Scientist: The target is a YebC/PmpR family DNA-binding transcriptional regulator from Gammaproteobacteria, and the sequence may be one domain of it.

Target: NLGTDGSVAYMFEHKGQISFAPGVDEEALMDAALEAGADDVVVNDDGSIDVFTTFADFISVNEALAAAGFKGDEAEVTMIPSTTATLDLET

Starting antibody Fv, heavy and light chains, each numbered sequentially: VH: QVQLVESGPGRVKPSQTLSLTCTVSGDSISGIRQRWNWIRQPAGKELEWIGRIISRGGTIYNPSLKSRVTISVDRSKNEFSLTLNSVTAADTAVYFCGRRDAGQGIAYWGQGTLVTVSS VL: AIQMTQSPSTLSASVGDRVTITCRASQDIYFVLAWYQQKPGKAPKLLIYDADKLQSGVPTRFSGSGSGTEFTLTISSLQPDDFASYYCQQLLGTATFGRGTKVEIK

Modelled complex:
């Protein structure tokens, strides 16, 4: 629904998501992931951990985590809204 | 606005080390969604990507240059740097720094600086 | 290493022409491809990212298409400002530029 008055447009990007079961050393995983180029690390309520990457960096981050001893339970690419942009008259 | 400016010596002797700095203004280099790139272009020739660094230090390099290249970041100075060892005349080029936001291409470029490798 | 084969290397065209430039990747890069315009003495300007997404401020006569290993930049009606060199770049992990296409006045 682009182009409405005062409208907000979503920018979508493909993201990599690498999920880890509860019990992984959170601090060590977060440090390794962010140093490898991950965008975010989320600790879920059940103690599981999700590492998010851009699609372009997904493989390299996953390989770096595996080399550091963190092998994810599941890895996949999803399409996620990344930012909000106002489509208006300024450009 | 965000500006990137390359700086360094314009001339380097063969077999020595080329060192360049990209100074970033108008935004912080410390964000996690930016990739800080070096790219070069010999006169009249194609663009060649050298590598990139993220704020936390993670690097990816062009495999053809990896043995000679180091990219580093200084968050306190809002700068990132390129070191290329053992240069030859083939390394003569205009060197650009560039910012790629995650999920996009390289949208912000410096104006480039010419580095000539000569005796 | 991923190689990018860009064609043609030089293209002669007139104002108003539809211009098509292609890039081929040596392996599947999915959609992770950008297109740039470069004029002599200037830094490149981003036109397209993720194969088909138009960068802010870029005229709509520019469009991109393709996925996998085959990609196309199209200029629907060439304008005087569009005589320039164009480069594709794969951005999957490493980043490799194509060799460029120079669009010249016929």
């Amino acid at each position: 629904n682009l182009g409405t008055d005062g409208s907000v447009a979503y920018m979508f990007e493909h993201k990599g998501q690498i999920s880890f079961a509860p019990g992984v050393d959170e601090e060590a995983l977060m440090d390794a992931a962010l140093e490898a180029g991950a965008d975010d690390v989320v600790v879920n309520d059940d103690g599981s951990i999700d590492v998010f990457t851009t699609f372009a960096d997904f493989i390299s981050v996953n390989e770096a985590l595996a080399a550091a001893g963190f092998k994810g339970d599941e890895a996949e690419v999803t399409m996620i809204p990344s930012t909000t942009a106002t489509l208006d008259l300024e450009t | 606005q965000v500006q990137l400016v390359e700086s360094g010596p314009g001339r380097v002797k063969p077999s020595q080390t080329l060192s360049l700095t990209c100074t970033v203004s108008g935004d912080s280099i410390s964000g996690i969604r930016q990739r800080w790139n070096w790219i070069r272009q010999p006169a009249g020739k194609e663009l060649e990507w050298i590598g990139r660094i993220i704020s936390r230090g993670g690097t990816i390099y062009n495999p053809s240059l990896k043995s000679r290249v180091t990219i580093s970041v200084d968050r306190s100075k809002n700068e990132f740097s390129l070191t290329l060892n053992s240069v030859t005349a083939a390394d003569t080029a205009v060197y650009f720094c560039g910012r790629r936001d995650a999920g996009q291409g390289i949208a912000y470029w410096g104006q480039g600086t010419l580095v000539t490798v000569s005796s | 290493a991923i190689q990018m084969t860009q064609s043609p290397s030089t293209l002669s065209a007139s104002v108003g022409d539809r211009v098509t430039i292609t890039c081929r990747a040596s392996q599947d890069i999915y959609f992770v491809l950008a297109w740039y315009q470069q004029k002599p003495g200037k830094a490149p300007k981003l036109l397209i990212y993720d194969a088909d997404k138009l960068q802010s401020g870029v005229p709509t006569r520019f469009s991109g298409s393709g996925s996998g290993t085959e990609f196309t930049l199209t200029i629907s009606s060439l304008q005087p400002d569009d005589f320039a060199s164009y480069y594709c770049q794969q951005l999957l992990g490493t980043a490799t530029f194509g060799r460029g296409t120079k669009v010249e006045i016929k």

The structures and every effect on binding discussed here are computed by a prediction model; none is measured in a laboratory. The first mutant is light Y30V/V32M. What do those residues do beforehand, and how does it fare?

Colleague: Both sit in CDR-L1, and both pack against target F55 in the starting design, which is our first reference. The mutant comes out behind in the prediction, so the reference stays. The model gives no placement of the mutant firm enough to read new contacts from. Y30V removes an aromatic ring beside an aromatic target residue, which may contribute, but the two mutations can't be separated.

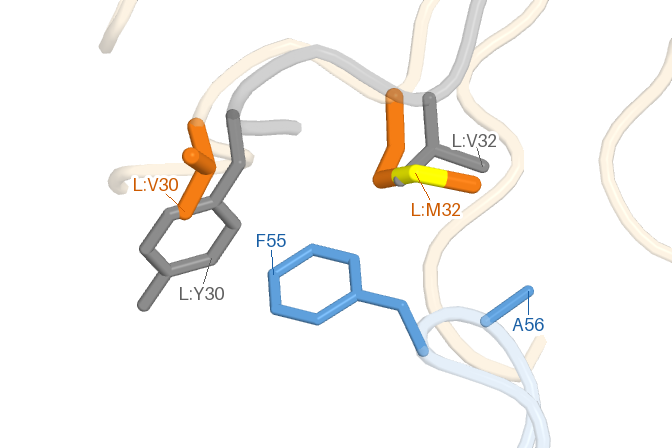
Light Y30V and V32M in close-up with target F55 and A56; old side chains are gray, new ones orange and target residues blue. The close-ups each come from a single predicted structure, whose polar contacts are dashed; the text counts only contacts that most of the models share.

Scientist: Next, heavy G58N with light S56R. What are the old residues touching?

Colleague: Heavy G58, in CDR-H2, only grazes target E35. Light S56, in CDR-L2, has no lasting contact with the target. With both mutations in place the modelled interaction gets weaker, and the reference is unchanged. Again the predicted pose is too uncertain to show what N58 or R56 does. One possibility is that a side chain at heavy 58 crowds a spot where glycine has none, but the pair leaves that open.

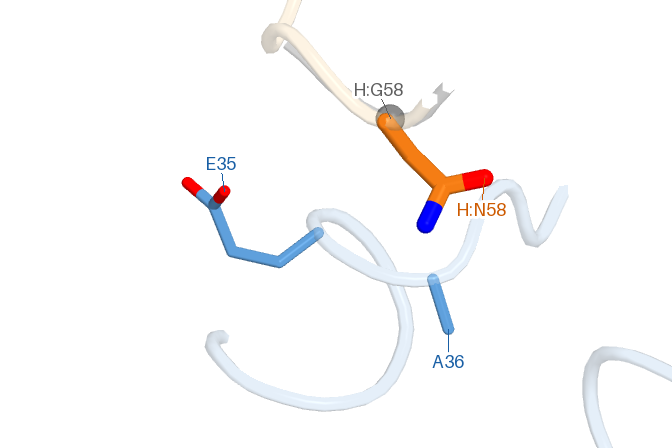
Heavy G58N in close-up, with target E35 and A36.

Scientist: Then heavy A102P with light L92F?

Colleague: A102 is in CDR-H3, with marginal contact to target E13, D39 and T54. L92 is in CDR-L3 and packs on target F55. This mutant finishes about level with the reference, which is kept. P102 retains only a slight touch on E13, while F92 still packs on F55 and also reaches I59. A larger hydrophobic side chain seems to be accommodated at light 92, though the extra contact brings no clear predicted gain.

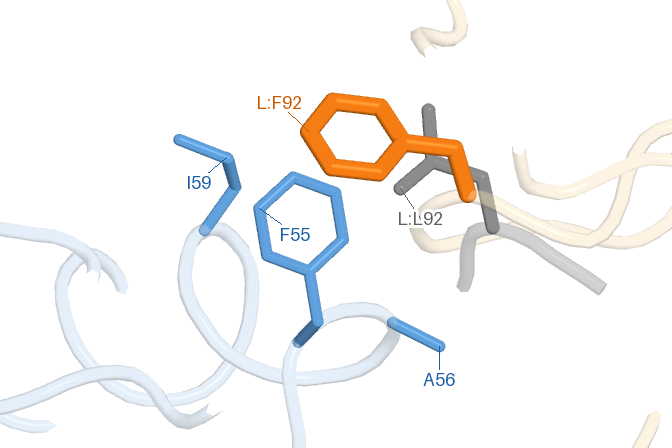
Light L92F in close-up, with target F55, A56 and I59.

Scientist: A single mutation now: heavy R52K.

Colleague: R52 belongs to CDR-H2 and forms a salt bridge with target D57. The mutant falls far behind in the prediction, and the reference stands. No reliable pose comes out, so the fate of that salt bridge is unknown. Because lysine is also positively charged, charge alone doesn't seem to be enough here. Arginine's larger, flatter charged group, with more hydrogen-bonding capacity, is probably part of what matters.

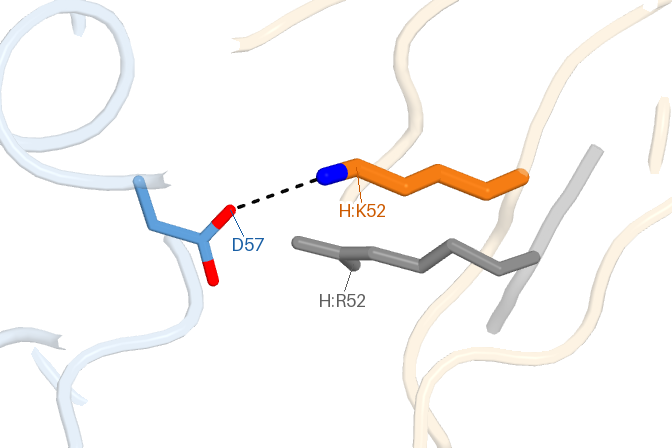
Heavy R52K in close-up, with target D57.

Scientist: And heavy R35T?

Colleague: R35, in CDR-H1, is busy: its side chain hydrogen-bonds to the backbone of target G37 and forms salt bridges with D39 and D57. Replacing it makes the modelled interaction much weaker, so we go on with the same reference. The mutant's own pose can't be trusted in detail. Still, threonine is short and uncharged, so it cannot form those salt bridges, which is a likely reason for the large drop.

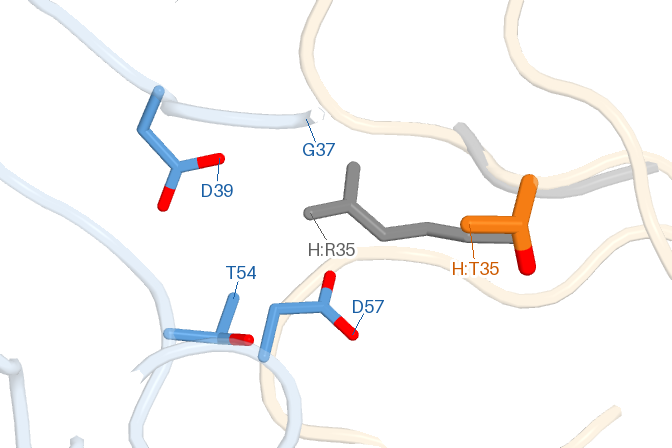
Heavy R35T, laid onto the earlier design's pose, with target G37, D39, T54 and D57.

Scientist: What about heavy Q34L together with light L91Y?

Colleague: Q34 is in CDR-H1 and makes no steady contact with the target. L91, in CDR-L3, just brushes target A56. This mutant comes out ahead in the prediction and becomes the reference, carrying L34 and Y91 forward. Y91 now packs on A56, while L34 still has no steady contact. Nearby, light V32 also packs on A56, light L92 moves from F55 to I59, and the salt bridge to D57 passes from heavy R52 to heavy R100. The larger aromatic side chain at light 91 probably helps by covering more of A56, but Q34L could contribute too.

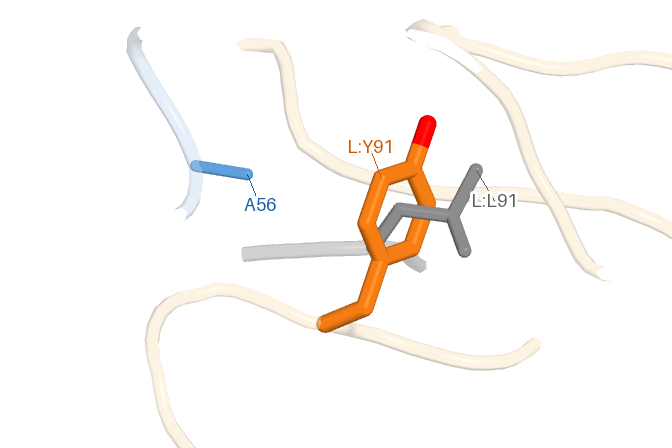
Light L91Y in close-up, with target A56.

Scientist: On that reference, heavy I32N?

Colleague: I32 is in CDR-H1, at the margin of target D39. Swapping it for asparagine leaves the prediction essentially where it was, and I32 is retained. N32 has the same slight contact with D39. With so little contact to lose, a change from hydrophobic to polar plausibly matters little.

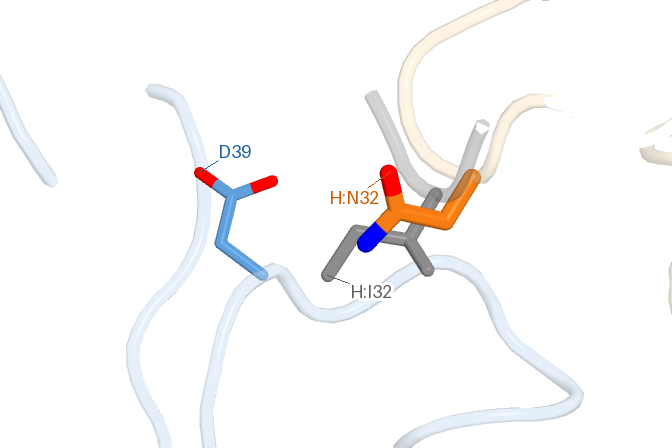
Heavy I32N in close-up, with target D39.

Scientist: Heavy G58A with light Y91W?

Colleague: G58 lightly touches target E35, and Y91 packs on A56. The pair comes out behind, so both original residues stay in the reference. The model doesn't commit to a pose, and the contacts of A58 and W91 remain unknown. Either the added methyl group or the bulkier indole could be poorly accommodated; this mutant can't say which.

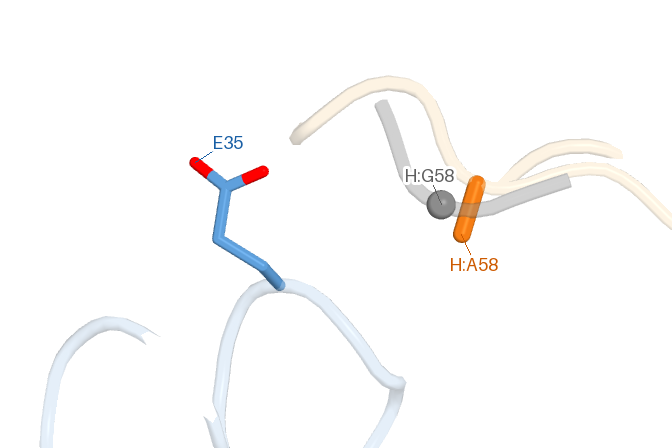
Heavy G58A in close-up, with target E35.

Scientist: Back to heavy 32, this time I32L.

Colleague: The old isoleucine still has only its marginal contact with target D39. The result is a near tie, and the reference keeps I32. L32 has no steady contact with the target at all. Together with I32N, this suggests that the position is tolerant, probably because it contributes little in this pose.

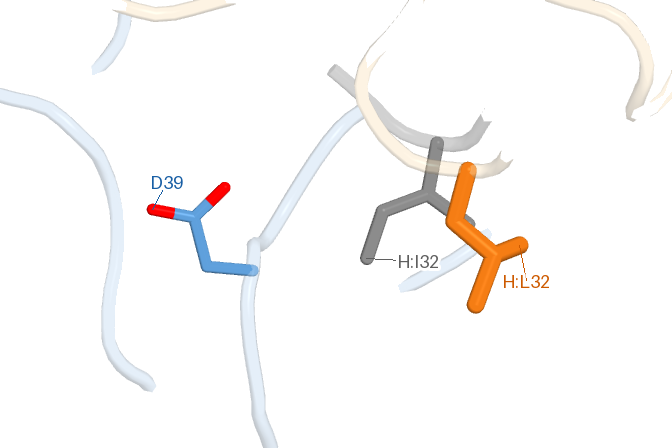
Heavy I32L in close-up, with target D39.

Scientist: Heavy R35N with R56K?

Colleague: In the reference, R35 hydrogen-bonds to the backbone of target G37 and forms a salt bridge with D57. R56, in CDR-H2, packs on L34. The modelled interaction weakens with both mutations, and neither is kept. The whole pose shifts: K56 gains a salt bridge with E35, but N35 makes no steady contact, and on the light chain L92 and G93 lose their contacts with A56. Losing the charge at heavy 35 is a reasonable suspect, since R35T also fares badly, though the K56 share is unresolved.

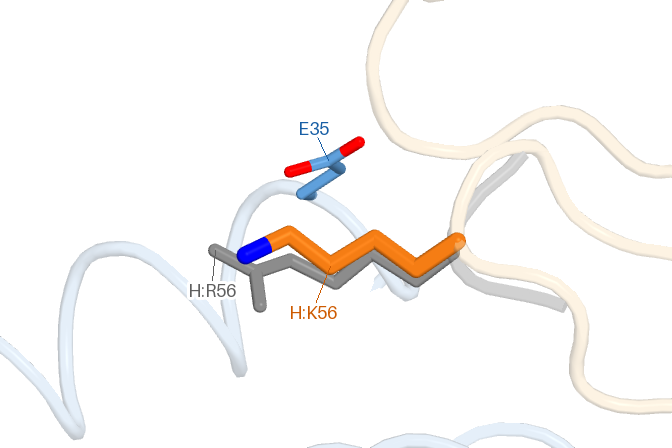
Heavy R56K in close-up, with the old binder laid onto the new pose and target E35 shown.

Scientist: Heavy I60L plus light F31Y?

Colleague: I60 lies in CDR-H2 and barely meets target S60. F31, in CDR-L1, packs on H14 and F55. Prediction puts this mutant on a par with the reference, which doesn't change. L60 packs more fully on S60, Y31 keeps both of F31's contacts, and light L92 picks up F55. Tyrosine preserves the aromatic ring, which may be why the swap at light 31 is tolerated.

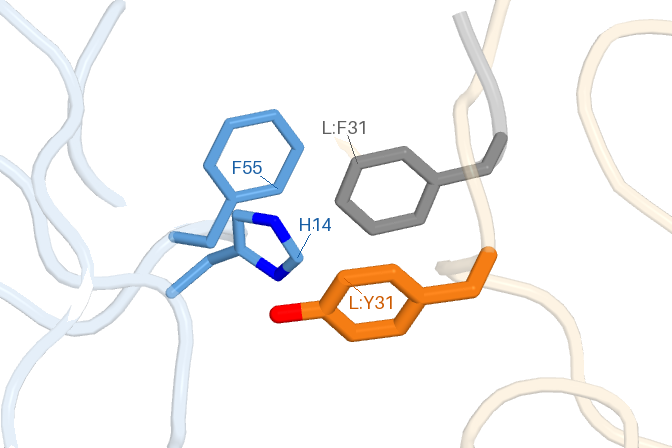
Light F31Y in close-up, with target H14 and F55.

Scientist: Heavy R33K with light Y30L?

Colleague: R33, in CDR-H1, forms salt bridges with target E13 and D39, although it also lies near the like-charged K15. Light Y30 packs on F55. The mutant drops behind, and the reference holds. No dependable pose is available to show what replaces those contacts. K33 keeps the positive charge but not arginine's shape, while L30 gives up an aromatic ring; either loss could matter.

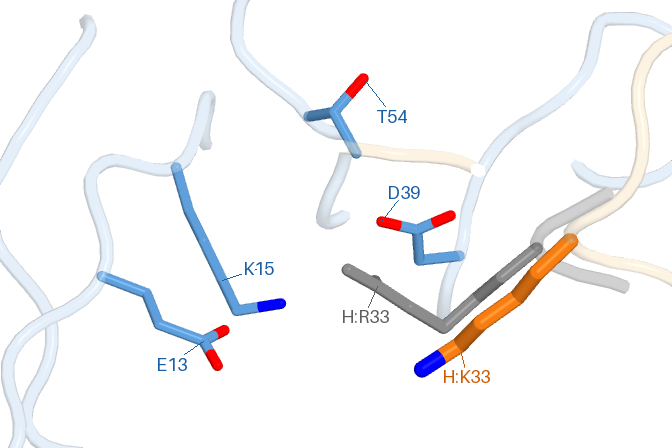
Heavy R33K in close-up, with target E13, K15, D39 and T54.

Scientist: Heavy I54Q, on its own?

Colleague: I54 is in CDR-H2 and skims target L34, E35, A36 and G37. The prediction ranks the glutamine mutant lower, so I54 stays. Yet Q54 packs on G37 and its side chain hydrogen-bonds to that residue's backbone. On paper those are gains, and the contacts don't explain the result.

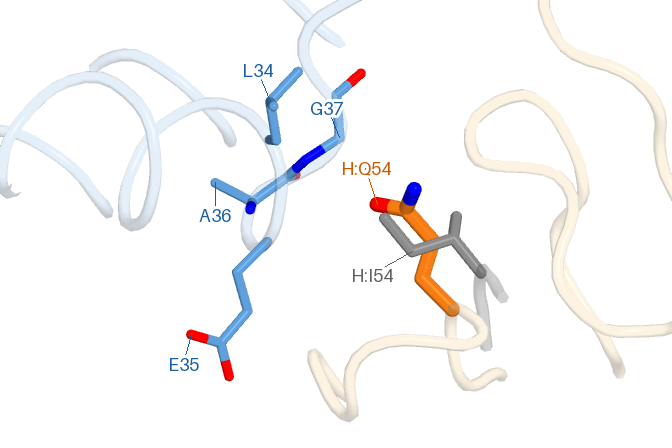
Heavy I54Q in close-up, with target L34, E35, A36 and G37.

Scientist: Light Q55E with Y91L?

Colleague: Q55, in CDR-L2, has no steady target contact; Y91 packs on A56. This one also comes out behind, leaving the reference as it is. E55 still touches nothing steadily, and L91 has only a faint contact with A56. Elsewhere, heavy R52 regains its salt bridge with D57 and light L92 packs on F55, but that is not enough to compensate. The weaker cover of A56 fits the result, though Q55E can't be excluded.

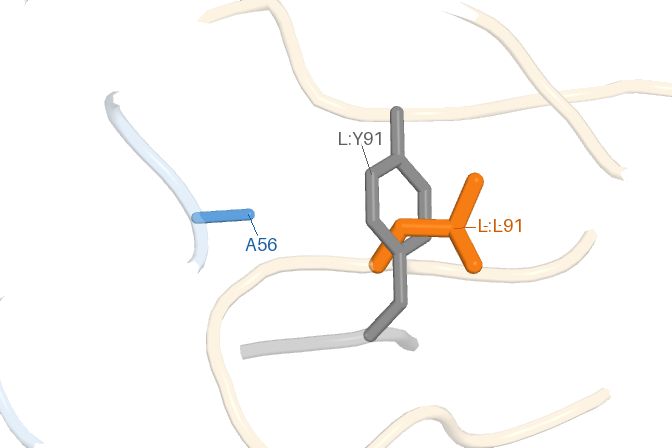
Light Y91L in close-up, with target A56.

Scientist: Heavy S28D with light L92F?

Colleague: S28, in CDR-H1, makes no steady contact with the target, and L92 packs on A56 and I59. There is no real difference in the prediction, and the reference carries on. D28 remains without steady contact. F92 keeps I59 but trades A56 for F55, and heavy I60 now packs on S60. One hydrophobic contact replacing another may explain the even result.

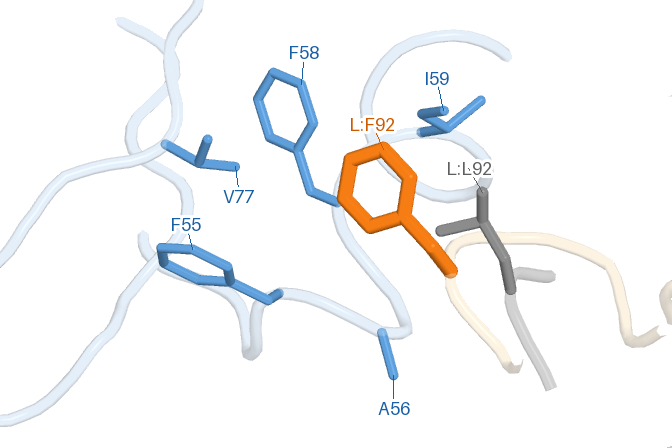
Light L92F in close-up, with target F55, A56, F58, I59 and V77.

Scientist: Heavy I60Y, alone?

Colleague: I60 makes only slight contact with target S60. With tyrosine the modelled interaction gets stronger, and the mutant becomes the reference. Y60 packs on S60 and E63 and hydrogen-bonds to E63. Alongside this, heavy R52 hydrogen-bonds to S60 and heavy I54 packs on A36, while light L92 loses A56. The likely benefit is a side chain that offers both a large surface and a polar hydroxyl, and here the gain belongs to a single mutation.

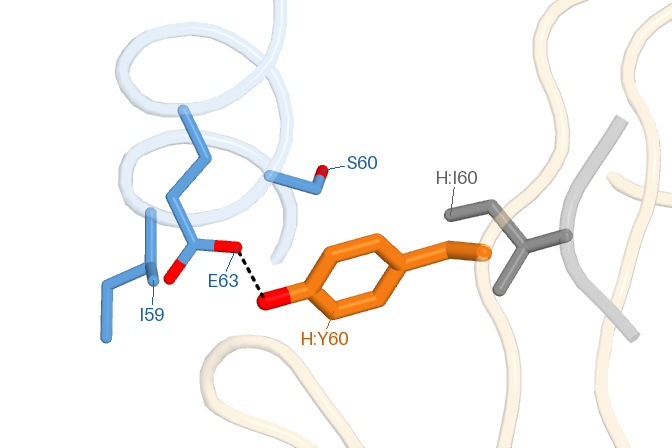
Heavy I60Y in close-up, with target I59, S60 and E63.

Scientist: With Y60 in place, light F31Y and G93D?

Colleague: F31 packs on target H14 and F55. G93, in CDR-L3, forms a backbone-to-backbone hydrogen bond with A56. The mutant comes out behind, and neither mutation is carried forward. Y31 keeps its two contacts. D93 packs on I59 but loses the hydrogen bond with A56 and sits near E63, which is also negative. That repulsion is a plausible cause, although the mutations are not tested apart on this reference.

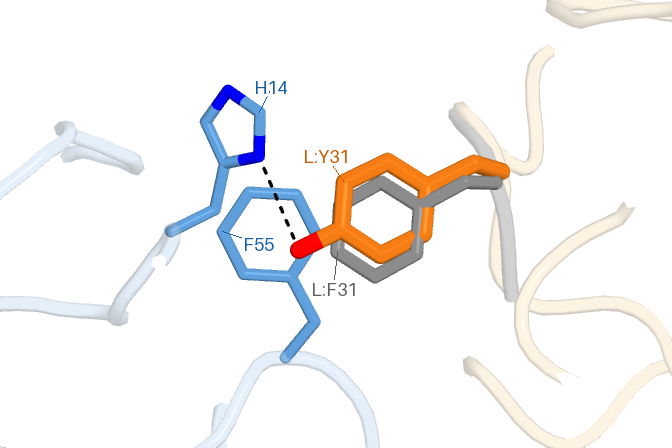
Light F31Y in close-up, with target H14 and F55.

Scientist: And heavy I54T with R100Q?

Colleague: I54 now packs on target A36, and R100, in CDR-H3, forms a salt bridge with D57. The prediction places this mutant ahead, so T54 and Q100 enter the reference. T54's side chain hydrogen-bonds to the backbone of E35. Q100 has no steady contact, but heavy R52 takes over the salt bridge with D57. Heavy I32 packs on L34 and R35 on G37, while Y60 gives up its contacts with E63. A small polar side chain at heavy 54 seems to suit the exposed backbone there, but the two mutations share the credit.

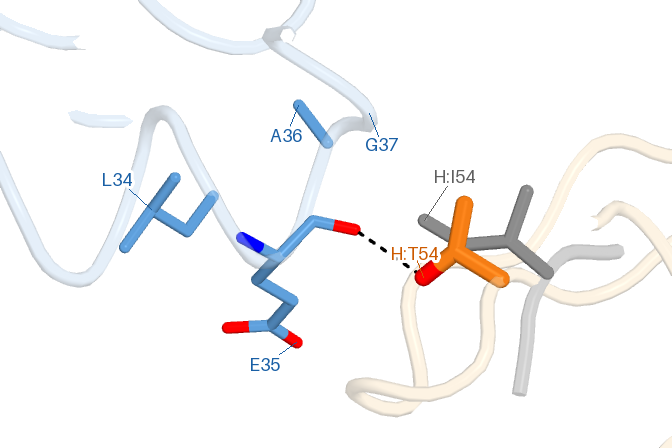
Heavy I54T in close-up, with target L34, E35, A36 and G37.

Scientist: So which design is best overall?

Colleague: This last one. It carries heavy Q34L, I54T, I60Y and R100Q and light L91Y, and its predicted binding is far better than the starting design's. The model is moderately confident in the interface.

Final design: VH: QVQLVESGPGRVKPSQTLSLTCTVSGDSISGIRLRWNWIRQPAGKELEWIGRITSRGGTYYNPSLKSRVTISVDRSKNEFSLTLNSVTAADTAVYFCGRQDAGQGIAYWGQGTLVTVSS VL: AIQMTQSPSTLSASVGDRVTITCRASQDIYFVLAWYQQKPGKAPKLLIYDADKLQSGVPTRFSGSGSGTEFTLTISSLQPDDFASYYCQQYLGTATFGRGTKVEIK

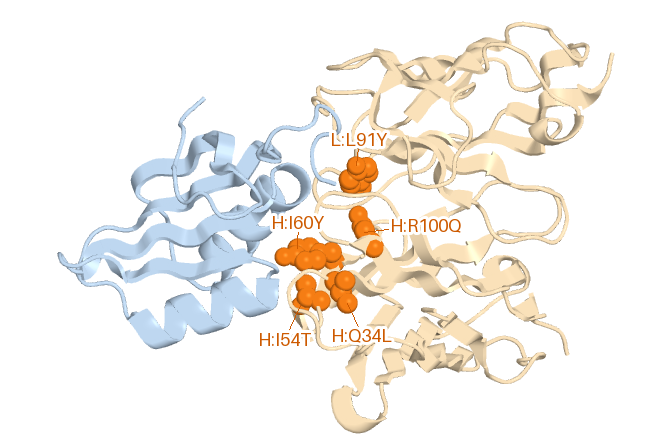
The whole final complex, with the target pale blue, the binder pale orange and the side chains that differ from the start shown as orange spheres.

Scientist: What does this target want from a binder?

Colleague: The predictions favor two kinds of surface. The heavy chain meets an acidic patch, and arginines serve it: R35 and R52 both reach D57, and R33 reaches D39. R52K alone and R35T alone are each very costly, so keep arginine at both. R33K and R56K fall behind only in pairs, so the case for arginine there is weaker.

The light chain covers a hydrophobic patch around F55, A56 and I59. Aromatic residues look right at light 30, 31 and 91. Both replacements of Y30 lose, but always with a partner; at 31, tyrosine appears to do about as well as phenylalanine in one pairing. Tyrosine at 91 is favored over leucine and tryptophan, again only from paired mutations. Light 92 accepts leucine or phenylalanine.

Scientist: And the rest of CDR-H2?

Colleague: Tyrosine at heavy 60 is the clearest single gain. Heavy 54 favors threonine, with R100Q sharing the credit, while glutamine there does worse. Keep glycine at heavy 58, where its backbone hydrogen-bonds with E35 in the final model; asparagine and alanine both lose, though in pairs. Heavy 32 is permissive.

What to avoid is removing positive charge facing D57, treating lysine as equal to arginine, and, more tentatively, placing an acid at light 93, close to E63.